Biochemist: The target is serine hydroxymethyltransferase from Paenibacillus: MIVREQPEGFVLIRQHDHAKLSGQIAEHLLPEWMPTGSDREAAVLAITQHDRGWRYLDENPLWDSASSSPFSFINYPLKPKLSSYRAGLDEAEEMDPYAGLLCSKHYASFQQIRYAEEPEAARFYKEELLRQERIQSQLSGLDASRVERHFNLLKLCDSLSLYVCLNEPGVSEDEEHPWYREGIETEIAGLKHLQARWVDEGCVAVSLPLFRSEFTGSITLKRVSRQAIEEKGLGAAYDMAPEITQDVIFRNK

The starting nanobody, numbered sequentially along its chain, is: EVQLLESGGGEVQPGGSLRLSCAASGFTISFSNLSWYRQAPGKQREWVSTILFDGVKLYAESVKGRFTISRDNAKNTLYLQMSSLRAEDTAVYYCAKSRGFSMYAGLDESNYNYWGQGTLVTVKP

The predicted pose of the binder on its target:
């Protein structure tokens, strides 16, 4: 769950809905960044599906008493999280082995996974390296530079979607989530120092020519009040809260 | 402006203890990966310890069980508690902040864009 705290409660965004927005972003990238080819649709699928393992966890959000908020994707308990990651990666691979490869590379790159000393996380990392090797051996003619490009585009689209999800629409530059204060981090050479800004409550502009054209992305969220959580608990308050669709226009400058 | 200021260095006997501090300003430490690095005279700078934005702590093999990284989010301060100090721990110690979106950053120096001035730790022979 992506959690944005407000004075009266929380904005809650399912990880899979954030991943769908990531996919919408990927669909509108210039060919200079997202090359054409037979693997493009599988790369967009990977970006769209990269958080599908969260579906079962976000269905039943958990309360974190230490922070007095719902658990977010950042601080969620490790064991259930790893189990859901494994299930989501199995599903992505079943949809498309190349998408499974990219999603596996994505989760294996998380600092908490890649450098884990905790035995279950360290085992997950090793298992995912083996998944990647198996898929690479099954798929003939993989170009390592294209795989690396698609992997870095998954990270970029994930980061841009999280920029939308972690900030209030129309947030001022000074009030942005601390992760984005220095812009969007990417290994893609022509996109270093990429900035994203809410130019108004309905529009996000990027500082470099990233998109083919202006487009509208959408994301589903819920608003859950502190009062509703106190009266009926987080689970019931979340279930009863209406779904809200937020539209966001993305543009180059 | 991001600034990091190390303190708490000094001379110590072998087996002794020191606590290093890194006062941070211009950013919120709870959203960043923070590391300690050290550089002995004539040697390359080496990684010592990292605390990730989610609180996960990592240590170089040479310091495991002897050093403890921690942070105080209210004081915006990073710490390194050093114990069982050895002559080979003699170095200038630096704190460093990772680049913005820290979830994917690796441990190598190229992932760190802000550095303190360092504090000298000397373990006497």
């Amino acid at each position: 769950m992506i959690v944005r705290e407000q004075p009266e409660g929380f904005v809650l965004i399912r990880q899979h809905d954030h991943a769908k927005l990531s996919g919408q972003i990927a669909e509108h990238l210039l060919p200079e960044w997202m090359p054409t080819g037979s693997d493009r649709e599988a790369a967009v699928l990977a970006i769209t599906q990269h958080d599908r393992g969260w579906r079962y966890l976000d269905e039943n959000p958990l309360w974190d008493s230490a922070s007095s908020s719902p658990f977010s994707f950042i601080n969620y308990p490790l064991k259930p999280k790893l189990s859901s990651y494994r299930a989501g990666l199995d599903e992505a691979e079943e949809m498309d082995p190349y998408a499974g490869l990219l999603c596996s590379k994505h989760y294996a790159s998380f600092q908490q996974i890649r450098y884990a000393e905790e035995p279950e996380a360290a085992r997950f990392y090793k298992e995912e390296l083996l998944r990647q090797e198996r898929i690479q051996s099954q798929l003939s003619g993989l170009d390592a530079s294209r795989v690396e490009r698609h992997f870095n585009l998954l990270k970029l689209c994930d980061s841009l979607s999280l920029y939308v999800c972690l900030n209030e629409p129309g947030v001022s530059e000074d009030e942005e989530h601390p992760w984005y204060r220095e812009g969007i981090e990417t290994e893609i050479a022509g996109l270093k120092h990429l900035q994203a800004r809410w130019v108004d409550e309905g529009c996000v502009a990027v500082s470099l020519p990233l998109f083919r054209s202006e487009f509208t992305g959408s994301i589903t969220l819920k608003r859950v009040s502190r009062q509703a959580i106190e009266e009926k608990g987080l689970g019931a308050a979340y279930d009863m809260a209406p779904e809200i669709t937020q539209d966001v226009i993305f543009r180059n400058k | 402006e991001v600034q990091l200021l190390e303190s708490g260095g000094g001379e110590v006997q072998p087996g002794g203890s020191l606590r290093l501090s890194c006062a941070a300003s211009g950013f919120t430490i709870s959203f960043s990966n923070l590391s300690w690095y050290r550089q002995a005279p004539g040697k390359q700078r080496e990684w010592v310890s990292t605390i990730l934005f989610d609180g996960v702590k990592l240590y170089a093999e040479s310091v495991k069980g002897r050093f403890t990284i921690s942070r105080d989010n209210a004081k915006n301060t990073l710490y390194l508690q050093m114990s069982s100090l050895r002559a080979e721990d003699t170095a200038v110690y630096y704190c460093a902040k990772s680049r913005g979106f820290s979830m994917y950053a690796g441990l190598d120096e190229s992932n760190y864009n802000y550095w303190g001035q360092g504090t000298l730790v000397t373990v006497k022979p």

Structural biologist: Every structure and outcome here is a computed prediction, with no experimental confirmation.

Biochemist: What do G100V, S102H and Y104Q together do to the interaction?

Structural biologist: They tighten it in the prediction, giving our working design. In CDR3, Val100 trades glycine's backbone hydrogen bond to target Glu182 for packing against Ile184 and Glu185. Binder His102 adds contacts with target Lys155, Ser159 and Glu185. Gln104 gives up tyrosine's hydrogen bond to target Asp158 but bonds to His106 and Ser109. This design alone can't apportion the credit.

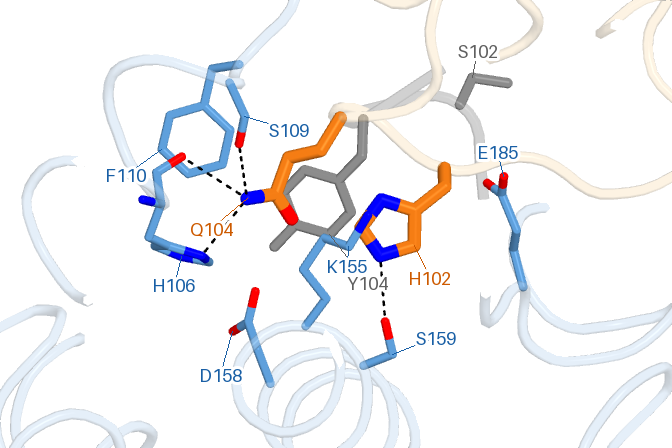
Y104Q and S102H near target His106, Ser109, Asp158 and Ser159, with old side chains gray, new ones orange and target residues blue. The close-ups each come from a single predicted structure, whose polar contacts are dashed; the description keeps to bonds found in a majority of the models.

Biochemist: I'm considering ordering R99E with G106S. Does that bind better or worse than the working design?

Structural biologist: Better; predicted binding improves, so both CDR3 mutations stay. Glu99 keeps arginine's hydrogen bond to target His193 and adds packing against it. Ser106, like the glycine, only grazes target Arg114 and Tyr115. Their separate contributions are unknown.

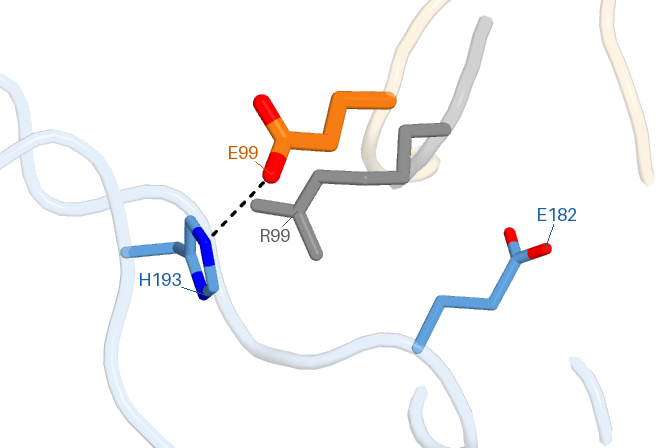
R99E beside target Glu182 and His193.

Biochemist: Do D54S, M103R and Q104Y strengthen binding?

Structural biologist: No, modelled binding gets far weaker. In CDR2, Ser54 loses aspartate's hydrogen bond to target Gln112. Binder Arg103 gains a salt bridge to target Asp158, while Tyr104 loses the bonds to target His106 and Ser109. A charge against target Phe110 and Trp179 may also be costly where methionine sat.

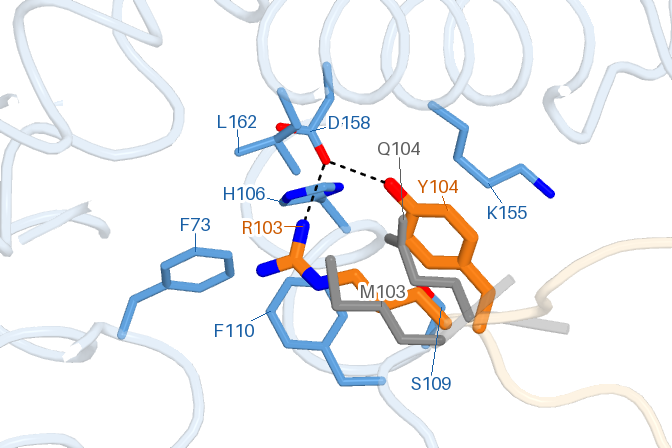
Q104Y and M103R among target His106, Ser109, Phe110 and Asp158.

Biochemist: Suppose I claim Q104Y alone beats the working design. Do you agree?

Structural biologist: I disagree; it's predicted to bind worse. Tyrosine reaches target Asp158 but forfeits glutamine's hydrogen bonds to Ser109 and to the backbone and side chain of His106. Binder His102 also loses target Lys155 and Ser159. A flexible amide, able to donate and accept hydrogen bonds, seems to suit this polar spot better.

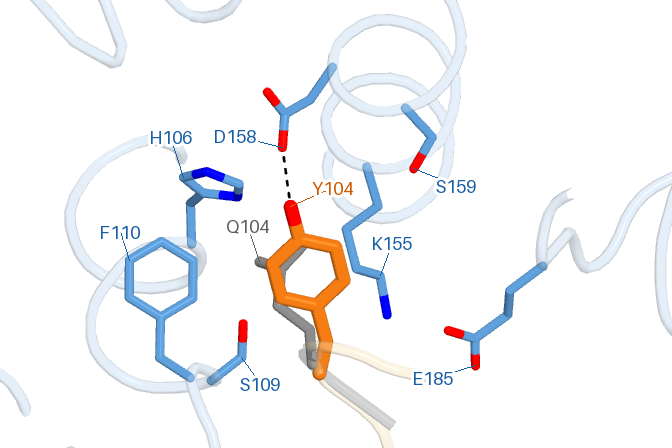
Q104Y with target His106, Ser109, Lys155 and Asp158.

Biochemist: Do L52Y, V100L and S106G make a stronger binder or a weaker one?

Structural biologist: A much weaker one, by prediction, with no reliable pose. In the working design, Leu52 of CDR2 rests against target Gln111, and Val100 against target Glu182, Gly183, Glu185 and His193. Larger side chains may not fit, but I have no new contacts to check that against.

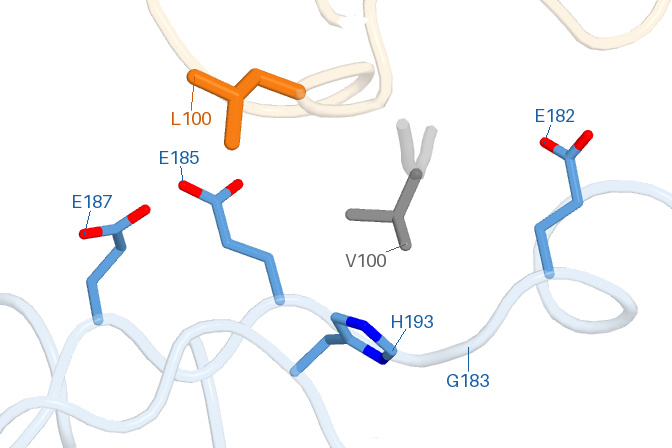
V100L laid onto the earlier design's pose, near target Glu182, Gly183, Glu185 and His193.

Biochemist: How do F31L and D54H affect the interaction?

Structural biologist: They loosen it greatly in the model. In CDR1, Leu31 touches target Ile74 and Pro178 and bonds to Trp179 through its backbone, but loses phenylalanine's packing on that tryptophan. His54 still lies against target Gln112, without the hydrogen bond. Either loss could matter.

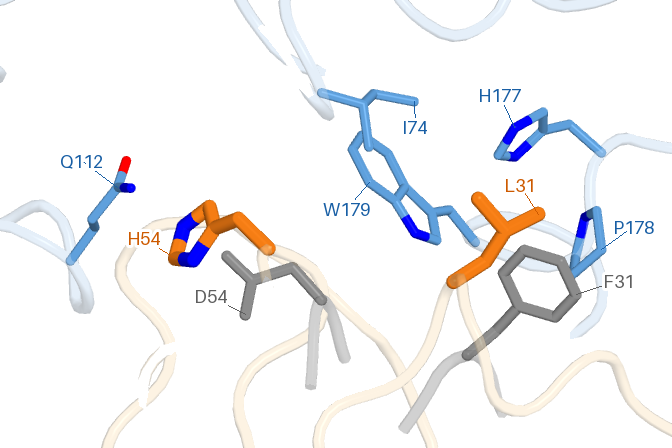
F31L and D54H with target Ile74, Gln112, Pro178 and Trp179.

Biochemist: If I order N113D, should I expect better or worse binding?

Structural biologist: Better; computed binding improves, and it joins the working design. Asn113 in CDR3 has no steady partner, whereas aspartate just brushes target Lys192, so charge attraction may help. Elsewhere, binder Phe31, Phe53 and Val56 gain contacts while Lys97 and His102 lose some. The contacts don't clearly explain the gain.

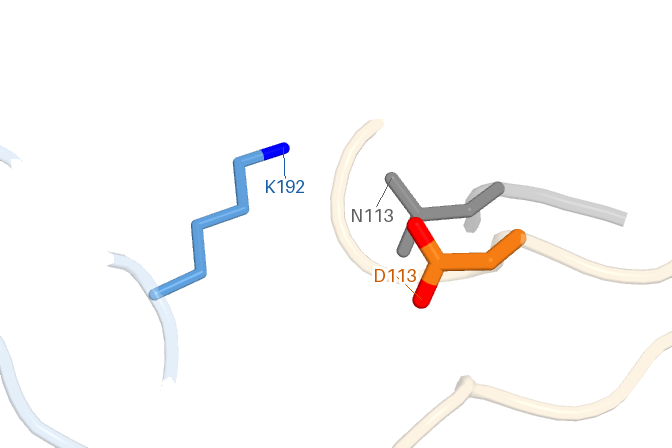
N113D near target Lys192.

Biochemist: Does combining V56Q, E99H and F101V strengthen binding?

Structural biologist: No, predicted binding falls steeply. Gln56 in CDR2 loses valine's packing against target Gln112, and Val101 in CDR3 scarcely reaches target Trp179, where phenylalanine rested. His99 keeps target His193 and adds Glu182. The lost packing is a plausible cause, though no mutation is isolated.

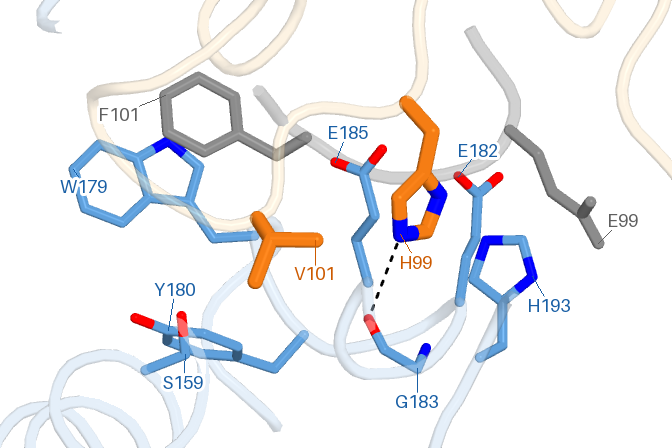
E99H and F101V near target Trp179, Glu182 and His193, with the old binder laid onto the new pose.

Biochemist: Say I claim F53W with Q104Y improves on the working design. Agree or disagree?

Structural biologist: Disagree; it's expected to bind far worse. Tyr104 again sacrifices the hydrogen bonds to target His106 and Ser109. Trp53 in CDR2 meets target Ile74, Gln112 and Trp179 just as phenylalanine does, so any added cost from its bulk isn't evident in the contacts.

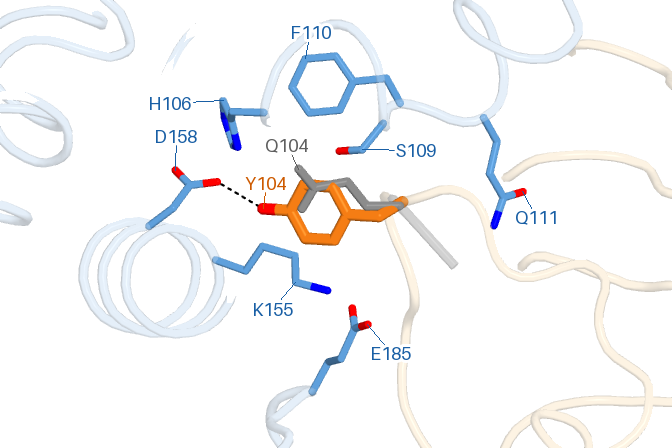
Q104Y among target His106, Ser109, Gln111 and Asp158.

Biochemist: Which describes the design with D54Q and V100Q, stronger or weaker?

Structural biologist: Far weaker in the prediction, and the pose shifts. Gln54 keeps a bond to target Gln112 and adds one to the backbone of Ile74. Gln100 replaces all of valine's packing with a backbone hydrogen bond to target Glu185. Binder Glu99 also ends up near target Glu182, where like charges may repel.

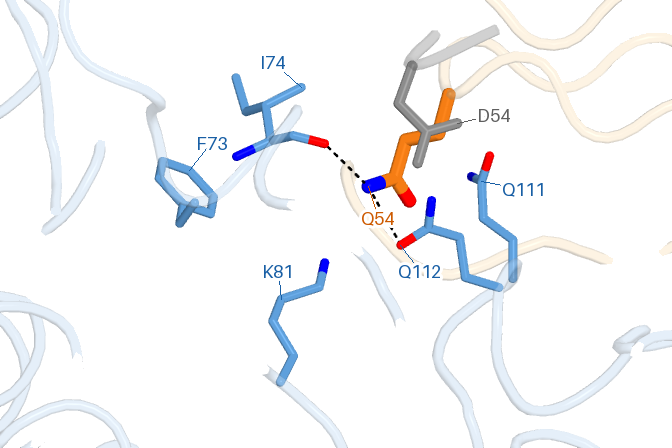
D54Q near target Ile74, Gln111 and Gln112.

Biochemist: What does D54Q do by itself?

Structural biologist: It loosens the modelled interaction. Glutamine hydrogen-bonds to target Gln112 but loses aspartate's packing there, suggesting that the shorter, charged side chain fits better. The drop is smaller than with both mutations, so V100Q probably adds its own harm.

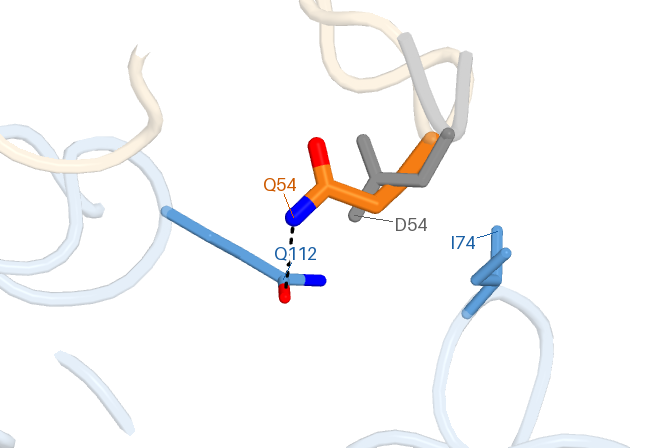
D54Q beside target Ile74 and Gln112.

Biochemist: I'm weighing an order for F31M. Better or worse?

Structural biologist: Worse; predicted binding drops. Methionine keeps the packing and backbone hydrogen bond with target Trp179 but loses His177 and Pro178. Phenylalanine's broad ring apparently spans that loop better.

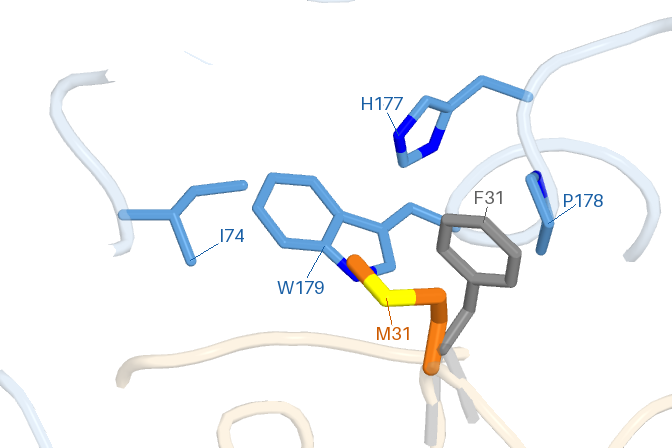
F31M against target His177, Pro178 and Trp179.

Biochemist: Does F53Y strengthen binding?

Structural biologist: No, computed binding stays about the same, so the working design keeps Phe53. Tyrosine preserves the packing against target Ile74 and Trp179 and swaps packing on Gln112 for a hydrogen bond, seemingly an even trade.

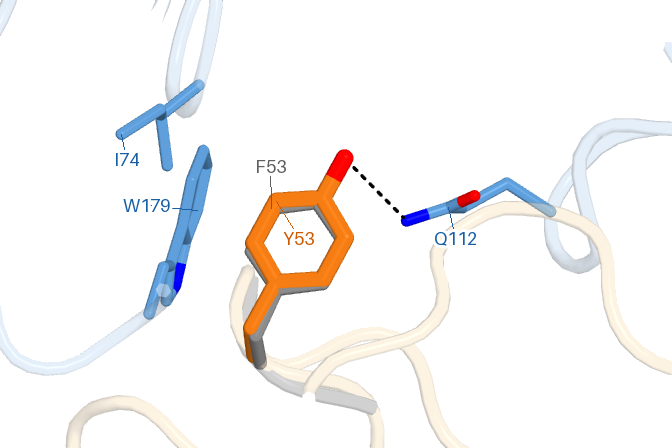
F53Y with target Ile74, Gln112 and Trp179.

Biochemist: Would you agree or disagree that L52Y with F101V binds better?

Structural biologist: Disagree; predicted binding is far worse, and the nanobody has no dependable placement. The working design sets Leu52 against target Gln111 and Gln112, and Phe101 against target Trp179. Crowding at one site and a gap at the other are possible, but neither mutation appears alone.

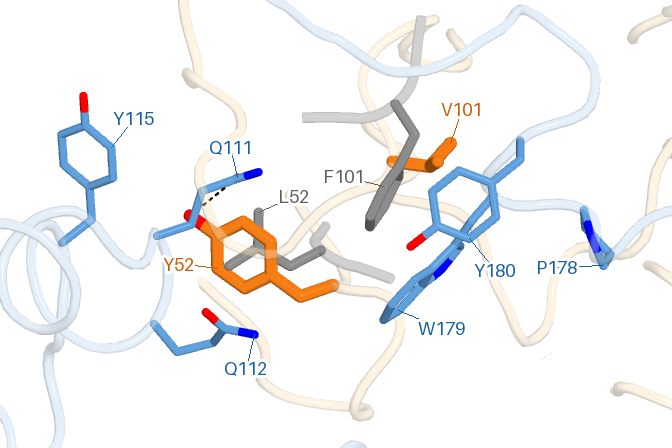
L52Y and F101V near target Gln111, Gln112 and Trp179.

Biochemist: Which design is best overall?

Structural biologist: The one carrying R99E, G100V, S102H, Y104Q, G106S and N113D. It's predicted to bind far better than the start, with a confidently modelled interface: EVQLLESGGGEVQPGGSLRLSCAASGFTISFSNLSWYRQAPGKQREWVSTILFDGVKLYAESVKGRFTISRDNAKNTLYLQMSSLRAEDTAVYYCAKSEVFHMQASLDESNYDYWGQGTLVTVKP

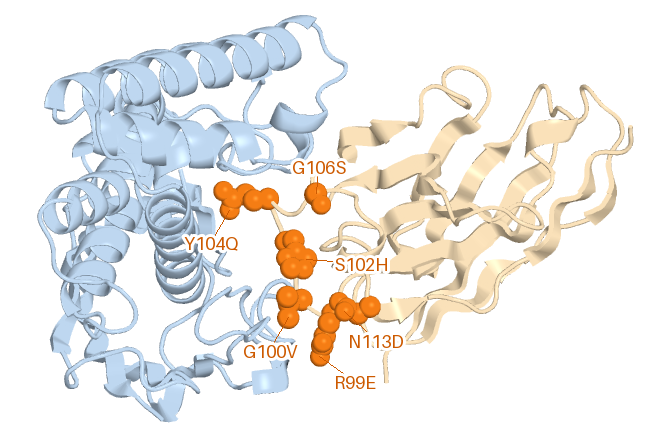
The final complex, with the target pale blue, the binder pale orange and side chains that differ from the start as orange spheres.

Biochemist: So what does this target want from a binder?

Structural biologist: The predictions favor nonpolar packing around target Trp179, supplied by binder Phe31, Phe101, Met103 and either phenylalanine or tyrosine at 53. They favor well-fitted polar partners too: Gln104 for target His106 and Ser109, and Asp54 for target Gln112, while the CDR3 backbone bonds to target Gln111. Binder Asp113 is preferred over asparagine. Compact Val100 and His102 against target Glu185, and Glu99 against target His193, are supported only in combination.

The predictions disfavor binder Tyr104, Gln54 and Met31 individually. Larger residues at 52 or 100, valine at 101 and arginine at 103 also look risky, though each appears only alongside other mutations.